# Reading a Nanobody Interface: Side Chains Against a DUF6950 Domain

The target is a DUF6950 domain-containing protein from Rhodospirillales bacterium 39-66-50, and the binder is a nanobody. Structures and outcomes alike are computed by a model: they are likely, but no experiment has checked them.

Target sequence: MRRIEGWERRFADYLLARKDIPFEWGANDCATFMFGAVATITGQAMRPVTWSSALEAARVIEADGGLGNAACAPLGRPSQNWREIRRGDVATIDQDGRPAICVCTGQTLCGPGPNGLEHLPLDRAINVWKVG

Starting design: QVQLVESGGGLVQAGGSLRLSCAASGFTYSNYIMHWYRQAPGKEREWVAAINWSSGRTHYADSVKGRFTISRDNAKNTVYLQMNSLKPEDTAVYYCNVEAPISFYRRKSYWGQGTQVTVSA

The two are predicted to dock like this:
């Protein structure tokens, strides 16, 4: 995937529009938020091979941890060096052996919490995927 | 705080029907996914069905597809499990469960006390 012209402003607008939108399964969960960010930056939807009933069931009946890295796989192979992450890139963090999906703002890793976007330090990233 | 209370269990003959209820309270957000699990004596707890509270979309384990129906009543904050064509192997304590996000990367599970379903041959 390649980043489109003007992606910086589009991504800033995407983050601002979601600043106060709470977490919601299927509409604004960590995977859906990441998919929207990637589509905003590249102008292309991620290939939704995993939007089948099996993927949806995994989001509903199993822990996010198994789904987190798999949802990011269409972006290619990850790096384990958090220092390589750039604004607009995707990462997972370790939460009790279960990777959680987030998006880099440049200074932080972010994702949708119960009261809107939440932020963590960049060095929490375990796996990093370049977007474009 | 989230509280879940199951009801509707009992003794029923094979081929019969029961309807379980899970009354929910203390929800801060209406976008939860509600689950039914069951646990037979000496066995691990197994997932049965789920409903996305906001969309109404449902999911079922293969062992219950076509026999069980999960539904919701948003006005009553209640989820139902209609169980038809019951078999002795459906005998278990049935639990409702919700997983609430406490941050973007952490979840907390809430469980009810369970309701016993016994299916006699």
């Amino acid at each position: 995937m390649r980043r489109i012209e003007g992606w910086e402003r589009r991504f800033a607008d995407y983050l601002l529009a979601r600043k106060d939108i709470p977490f919601e399964w299927g509409a604004n969960d960590c995977a859906t938020f990441m998919f929207g960010a990637v589509a905003t930056i590249t102008g292309q939807a991620m290939r939704p091979v995993t939007w089948s009933s099996a993927l949806e069931a995994a989001r509903v009946i199993e822990a996010d941890g198994g789904l987190g890295n798999a949802a990011c796989a269409p972006l290619g192979r990850p790096s384990q060096n958090w220092r390589e992450i750039r604004r607009g890139d995707v990462a997972t963090i370790d939460q009790d052996g279960r990777p959680a999906i987030c998006v880099c703002t440049g200074q932080t890793l972010c994702g949708p919490g119960p009261n809107g976007l939440e932020h963590l330090p960049l060095d929490r990233a375990i796996n990093v995927w370049k977007v474009g | 705080q989230v509280q879940l209370v199951e009801s509707g269990g009992g003794l029923v003959q094979a081929g019969g029907s029961l309807r379980l209820s899970c009354a929910a309270s203390g929800f801060t957000y209406s976008n939860y996914i509600m689950h039914w699990y069951r646990q037979a004596p000496g066995k691990e707890r197994e997932w049965v069905a789920a409903i996305n509270w906001s969309s109404g979309r449902t999911h079922y384990a293969d062992s219950v597809k076509g026999r069980f129906t999960i539904s919701r009543d948003n006005a009553k904050n209640t989820v139902y499990l209609q169980m038809n064509s019951l078999k002795p192997e459906d005998t278990a304590v049935y639990y409702c469960n919700v997983e609430a996000p406490i941050s973007f990367y952490r979840r907390k599970s809430y469980w009810g006390q369970g309701t016993q379903v016994t299916v006699s041959a």

Residues are numbered sequentially along each chain, not by an antibody scheme.

## How the starting design sits

The nanobody's CDR3 lies across the target's strands. Phe104 has the widest reach, touching target residues Cys30, Ile93, Cys102, Gly111, Pro112, Glu118 and Leu120, while its backbone hydrogen-bonds to Glu118. Beside it, Tyr105 covers Ile93, Gln95 and Leu120. CDR1 and CDR2 face the target loop that holds Phe23, Glu24 and Trp25. There, the side chains of binder Asn31 and Asn52 hydrogen-bond to the backbone of Phe23 and Trp25, respectively. Binder Arg57 forms a salt bridge with target Glu56.

## CDR3 across the strands, with CDR1 alongside

What should we expect from a candidate carrying Pro101Phe, Ile102Thr, Tyr105Phe and Lys108Arg? In the starting design, Pro101 rests on target Phe23, Ile102 only grazes Pro114, Tyr105 covers Ile93, Gln95 and Leu120, and Lys108 has no steady partner.

This candidate is expected to be a weaker binder, so the starting design remains the running best. The model gives no dependable placement for the new side chains. Phe101 is much bulkier than proline and may crowd its surroundings, but four edits made together cannot be told apart.

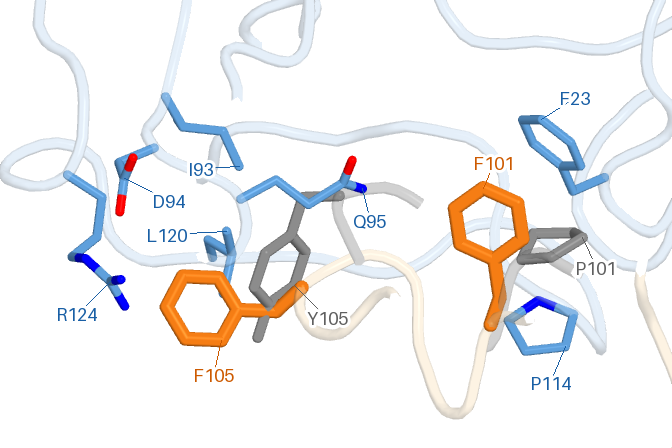
Close-up of Tyr105Phe and Pro101Phe near target residues Phe23, Ile93, Gln95, Pro114 and Leu120, with the old side chains gray, the new ones orange and the target's residues blue. Dashes in these pictures mark polar contacts in a single prediction; some don't hold up in repeat predictions, and the text doesn't count them.

How does the starting design respond to Asn31Tyr, Ser103Arg and Arg107Gln? Asn31 hydrogen-bonds to the backbone of target Phe23 and touches Glu24. Ser103 brushes Gly113, Pro114 and Glu118. Arg107 lies against Trp25, with the like charge of target Arg98 close by.

The candidate is expected to be a much weaker binder, and the running best is unchanged. Its new contacts cannot be read with confidence. Tyr31 and Arg103 are both far larger than the residues they replace, so crowding is a reasonable suspicion, though no single edit can be blamed.

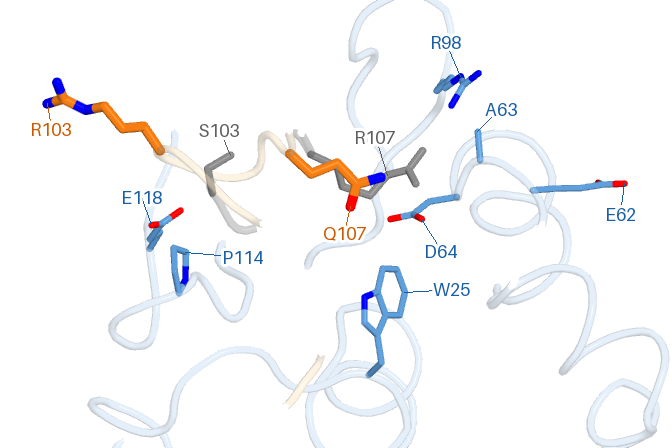
Close-up of Arg107Gln and Ser103Arg, laid onto the earlier design's pose, near target residues Trp25, Arg98, Pro114 and Glu118.

Can the starting design accommodate His35Phe, Ile102Thr and Phe104Met? His35 touches target Val60 and hydrogen-bonds to its backbone, Ile102 grazes Pro114, and Phe104 is the broadly engaged residue described above.

A weaker binder is expected, and the starting design stays in place. The model does not settle where the new side chains go. Replacing the busiest aromatic ring with a flexible methionine is one plausible cost, but the other two edits may share it.

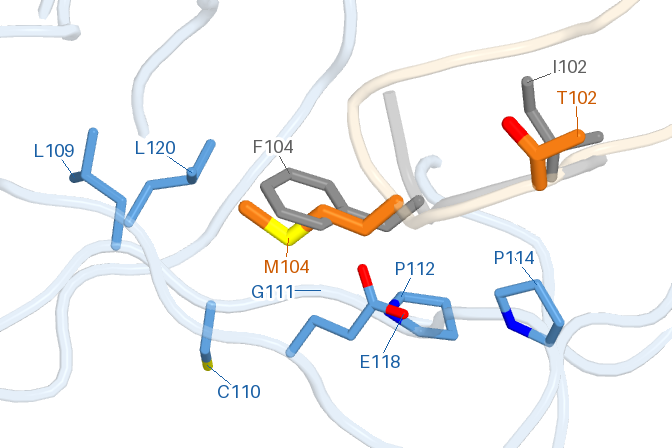
Close-up of Phe104Met and Ile102Thr near target residues Cys110, Gly111, Pro112, Glu118 and Leu120.

What follows from Tyr29Lys, Tyr105Phe and Arg106Tyr? Tyr29 rests on target Pro114, Tyr105 covers Ile93, Gln95 and Leu120, and Arg106 lies along Gln95.

The candidate is expected to be a much weaker binder, so the running best does not move. Again the modelled contacts are too uncertain to interpret. Lys29 puts a charge where an aromatic ring had met a proline, which may hurt, but the edits are not separated.

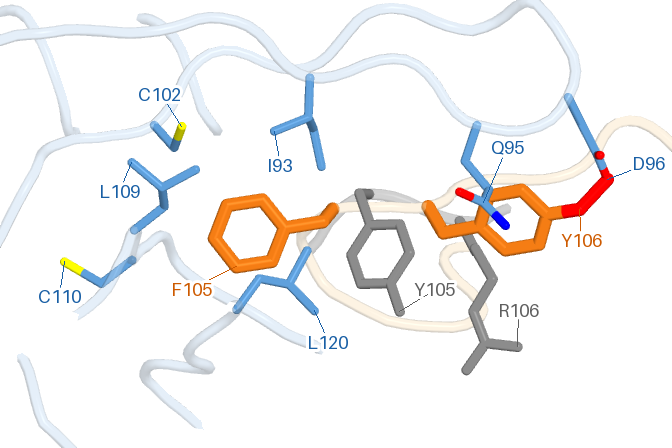
Close-up of Tyr105Phe and Arg106Tyr near target residues Ile93, Gln95, Asp96 and Leu120.

Now take Pro101Ile, Tyr105Asn and Arg106Tyr, again on the starting design. Pro101 rests on target Phe23, Tyr105 covers Ile93, Gln95 and Leu120, and Arg106 lies along Gln95. Does the trio help or harm?

It is expected to be a stronger binder and becomes the running best. Ile101 touches both Phe23 and Pro114, Asn105 keeps Ile93 and Leu120 but loses Gln95, and Tyr106 meets Asp96. The whole pose shifts: binder Ser55 now hydrogen-bonds to target Glu24, Asn52 also touches Glu24, and Arg107 moves away from the like charge of Arg98. Ile101 offers more greasy surface to Phe23 and Pro114, a likely contributor, though credit belongs to the set.

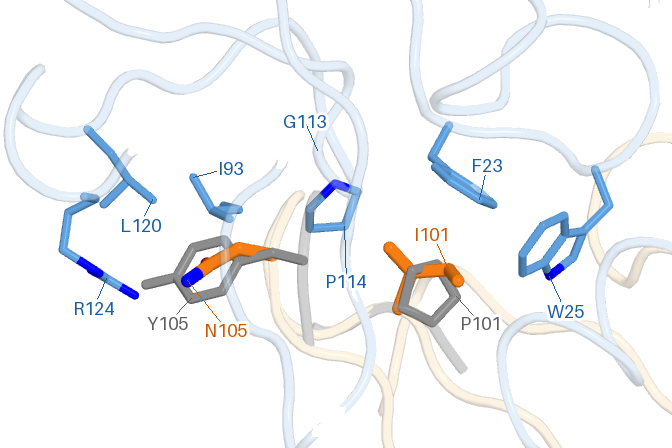
Close-up of Tyr105Asn and Pro101Ile near target residues Phe23, Ile93, Pro114 and Leu120.

## The Trp25 loop and the residues facing it

Suppose the running best takes Ile33Asp, Asn52Gly, Asn105Asp and Tyr106Trp. Ile33 lies against target Trp25. Asn52 touches Glu24 and hydrogen-bonds to the backbone of Trp25. Asn105 covers Ile93 and Leu120, and Tyr106 meets Asp96. What is the likely result?

This is expected to be a much weaker binder, and the running best holds. No trustworthy new contacts emerge. Asp33 and Asp105 place negative charges where the old residues met largely greasy surfaces, a likely penalty, although the four edits come as a package.

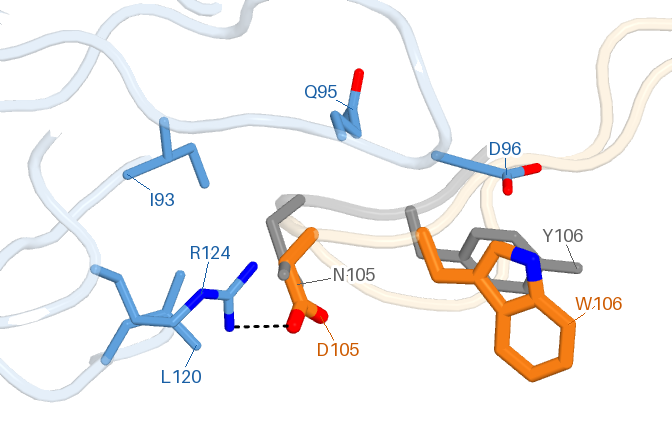
Close-up of Asn105Asp and Tyr106Trp near target residues Ile93, Gln95, Asp96 and Leu120.

Would Asn31Ser, Ile33Glu, Asn52Ser and Arg107Phe suit the same loop? In the running best, Asn31 touches target Pro114 and hydrogen-bonds to the backbone of Phe23 and Pro114. Ile33 lies against Trp25, Asn52 touches Glu24 and bonds to the Trp25 backbone, and Arg107 rests on Phe23.

The candidate is expected to be a weaker binder and is not carried forward. The pose shifts, and some contacts do appear: Glu33 touches Trp25 and Ser53 and hydrogen-bonds to the backbone of Ala54, while Phe107 spans Phe23, Trp25 and Arg98. But Ser31 keeps only its bond to Phe23, and Ser52 merely skims Glu24. Serine's shorter side chain at position 52 probably explains the lost bond to Trp25; how much each edit costs is unknown.

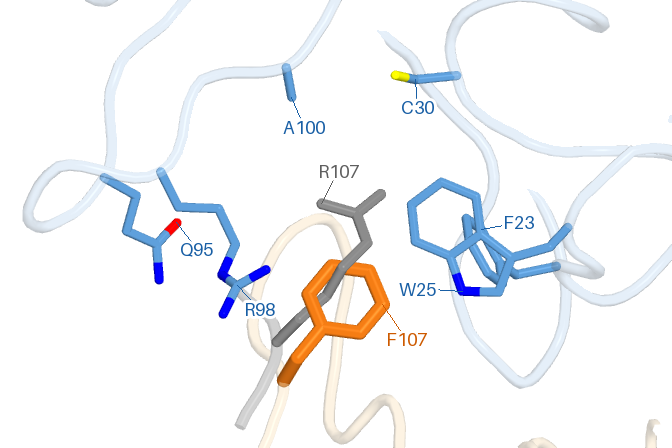
Close-up of Arg107Phe near target residues Phe23, Trp25, Gln95 and Arg98.

What does Arg107Asn do on its own? In the running best, Arg107 rests on target Phe23.

Alone, this edit is expected to give a weaker binder, so Arg107 stays. Asn107 gains hydrogen bonds to target Arg98 through both its backbone and its side chain, yet it no longer touches Phe23. The pose also shifts, and binder Asn52 loses its bond to the Trp25 backbone. The shorter side chain probably gives up more than the new bonds return.

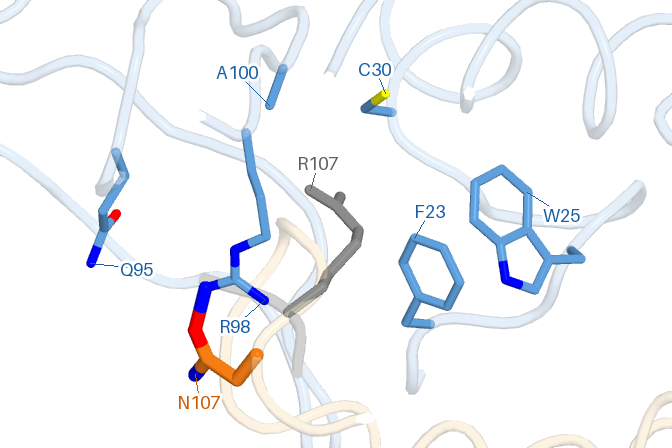
Close-up of Arg107Asn near target residues Phe23, Trp25, Gln95 and Arg98.

## Positions 102 to 106 along the strands

How does the running best fare with the single edit Asn105Tyr? Asn105 touches target Ile93 and Leu120.

It is expected to be a stronger binder and becomes the running best. Tyr105 keeps both contacts and adds Gln95, while Phe104 touches Cys30 again. One blemish appears: binder Asp62 comes near the like charge of target Glu56. The larger aromatic side chain likely covers this mostly greasy patch better than asparagine.

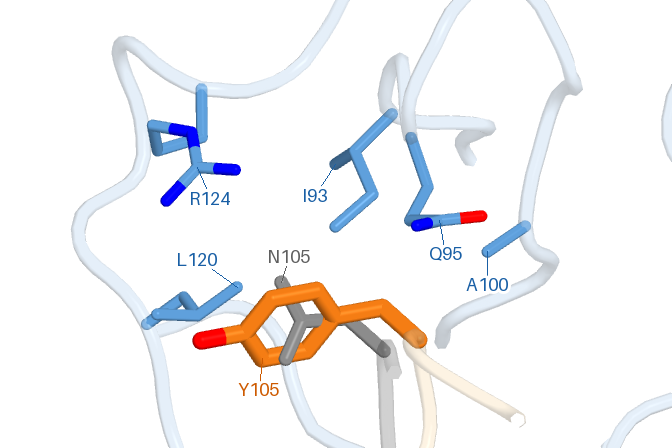
Close-up of Asn105Tyr near target residues Ile93, Gln95 and Leu120.

What if Ser103Leu, Phe104Met and Tyr105Ala arrive together? Ser103 brushes target Gly113, Pro114 and Glu118. Phe104 keeps its broad set of contacts, which now includes Cys110, and Tyr105 covers Ile93, Gln95 and Leu120.

A much weaker binder is expected, and the running best survives. The model offers no firm view of the replacements. Two neighbouring aromatic rings vanish at once, a likely reason for the size of the loss, though Leu103 may contribute.

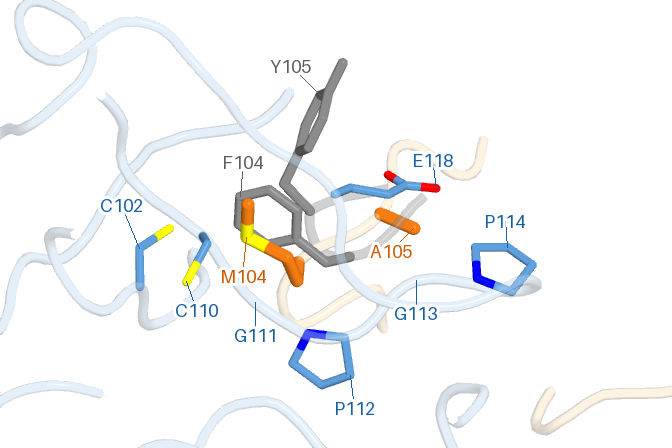
Close-up of Phe104Met and Tyr105Ala near target residues Cys102, Cys110, Gly111, Pro112 and Glu118.

Does Tyr106Phe, made alone, matter? Tyr106 lies along target Gln95, and the edit removes only its hydroxyl.

The candidate is expected to bind about as well as the running best, which is kept. Phe106 still lies along Gln95, so the hydroxyl seems to contribute little here.

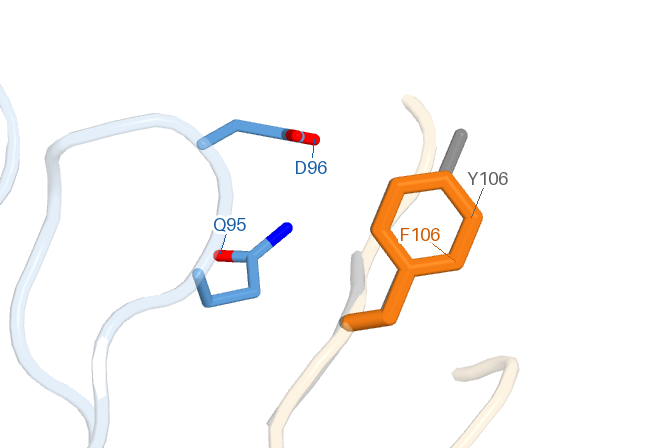
Close-up of Tyr106Phe near target residues Gln95 and Asp96.

Consider Ser30Asp, Ile102Leu, Tyr105Trp and Tyr106Arg. Ser30 grazes target Asn115, Ile102 grazes Pro114 and Glu118, Tyr105 covers Ile93, Gln95 and Leu120, and Tyr106 lies along Gln95. Where does this lead?

It leads to an expected weaker binder, and the running best stands. Arg106 gains a salt bridge with Asp96, but Trp105 leaves Ile93 and Gln95 for Glu118, keeping only Leu120. Asp30 finds no steady partner, and Leu102 just grazes Pro114. The pose shifts, and binder Asn31 loses Pro114 entirely. The larger Trp105 may fit poorly, but the edits are not isolated.

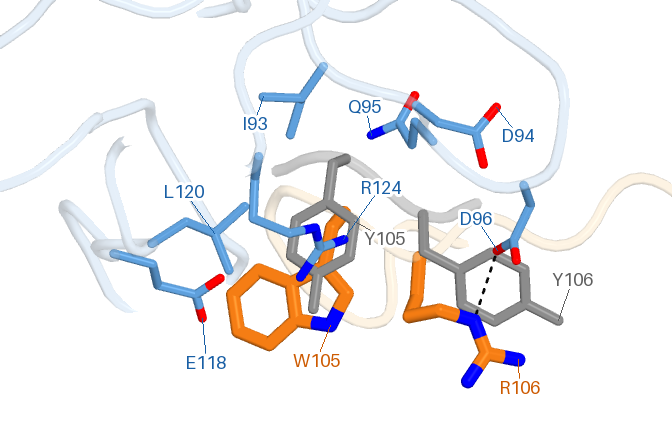
Close-up of Tyr105Trp and Tyr106Arg near target residues Ile93, Gln95, Asp96, Glu118 and Leu120.

## CDR2 and the far end of CDR3

Target Glu24 is acidic, so would a basic neighbour suit it? The edit is Asn52Arg, alone; Asn52 touches Glu24 and hydrogen-bonds to the backbone of Trp25.

The candidate is expected to be a much weaker binder, and Asn52 stays. The model cannot place Arg52 reliably. Opposite charge is evidently not enough here; arginine's much greater length probably disturbs a close fit.

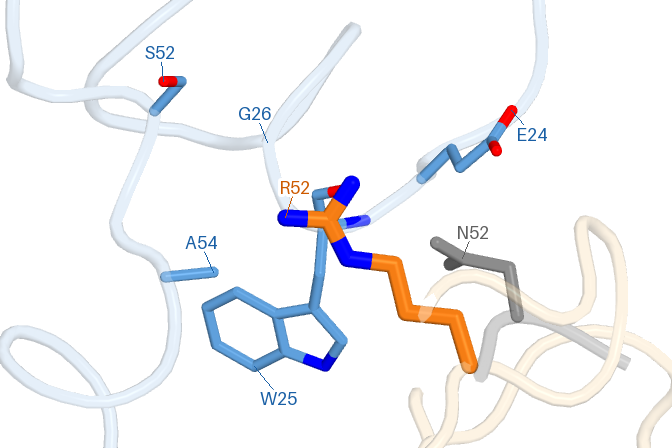
Close-up of Asn52Arg near target residues Glu24, Trp25 and Gly26.

What comes of Ser54Asn, Ile102Leu, Tyr106Arg and Ser109Asp? Neither Ser54 nor Ser109 has a steady partner on the target, Ile102 grazes Pro114 and Glu118, and Tyr106 lies along Gln95.

The candidate is expected to be a stronger binder and becomes the running best. Asp109 forms a salt bridge with target Arg98, a natural pairing of opposite charges and a likely contributor. Arg106 still lies along Gln95, Leu102 grazes Pro114, and Asn54 remains without a partner. Binder Ile33 also gains Phe23, and the Asp62 to Glu56 clash of charges disappears. The gain belongs to all four edits jointly.

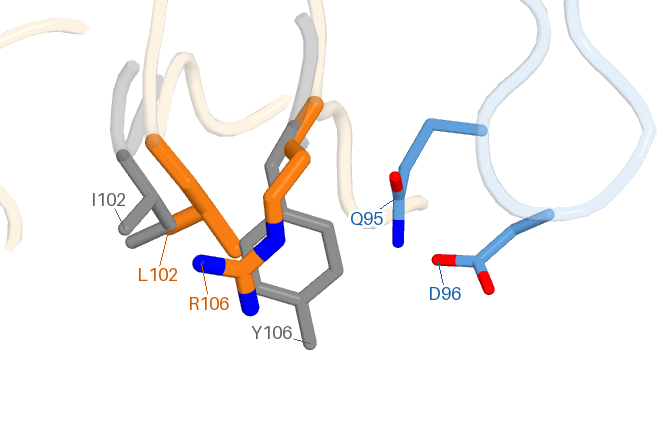
Close-up of Tyr106Arg and Ile102Leu near target residues Gln95 and Asp96.

Is Ser55 needed, or will Ser55Gly do? Ser55 hydrogen-bonds to target Glu24.

The edit is expected to give a weaker binder, so Ser55 is retained. Gly55 has no steady contact; without a polar side chain it cannot replace the bond to Glu24. Binder Ile33 also loses Phe23, and Ile101 loses Pro114.

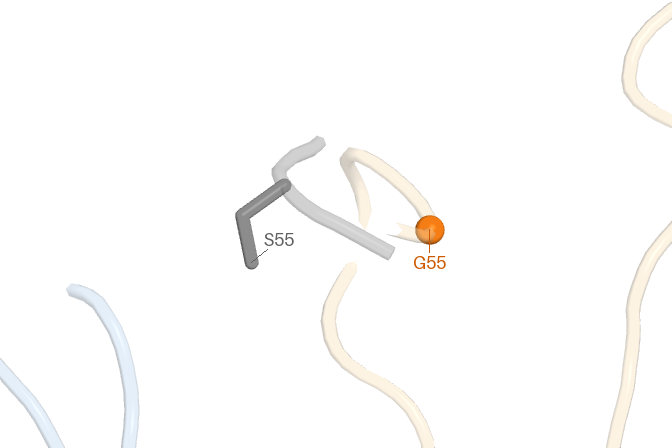
Close-up of Ser55Gly, with the old binder laid onto the new pose and no target residue close enough to be drawn.

## The best design as a whole

The overall best is the candidate that brought in Asp109. It is expected to be a much stronger binder than the starting design, and differs from it by Ser54Asn, Pro101Ile, Ile102Leu and Ser109Asp. Positions 105 and 106 have returned to their original tyrosine and arginine. Confidence in its modelled interface is moderate.

Best design: QVQLVESGGGLVQAGGSLRLSCAASGFTYSNYIMHWYRQAPGKEREWVAAINWNSGRTHYADSVKGRFTISRDNAKNTVYLQMNSLKPEDTAVYYCNVEAILSFYRRKDYWGQGTQVTVSA

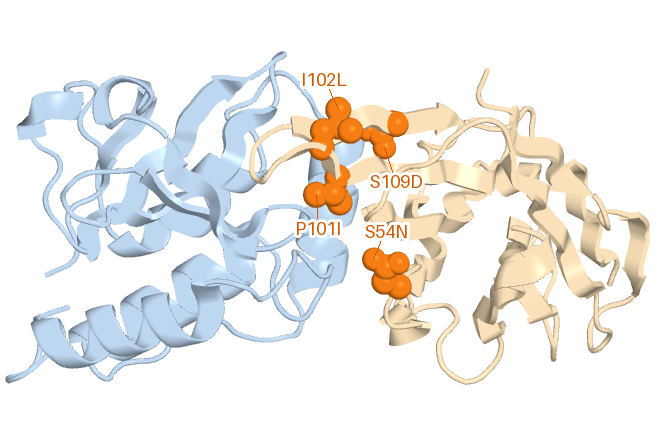
The whole final complex, with the target pale blue, the binder pale orange and the side chains that differ from the start shown as orange spheres.

## What this target wants from a binder

The predictions favor a broad aromatic anchor in CDR3. Phe104 spans the strands from Ile93 to Leu120, and both candidates that replace it with methionine are predicted to lose, though always alongside other edits. Next to it, tyrosine at 105 has firmer support, since it beats asparagine in a single-edit comparison. Phenylalanine, tryptophan and alanine there appear only in losing groups.

Around the Phe23 to Trp25 loop, the predictions favor close-fitting polar side chains in CDR2. Asn52 serves both Glu24 and the Trp25 backbone, and arginine fails there by itself. Ser55 earns its place through Glu24. Position 33 appears to want a greasy side chain against Trp25: aspartate and glutamate both sit in losing groups. Isoleucine at 101 suits Phe23 and Pro114, but it arrived with other edits.

Near Arg98, an acid at 109 looks promising, again without isolated proof. Arg107 is better kept than cut to asparagine, even though asparagine bonds to Arg98. Position 106 is more forgiving: tyrosine and phenylalanine are predicted to be equivalent, and arginine sits in the best design.

What to avoid, then, is trimming the aromatic pair at 104 and 105, putting acids against Trp25, or forcing a long side chain into position 52. A new hydrogen bond or salt bridge is no guarantee of a gain if it costs contacts elsewhere.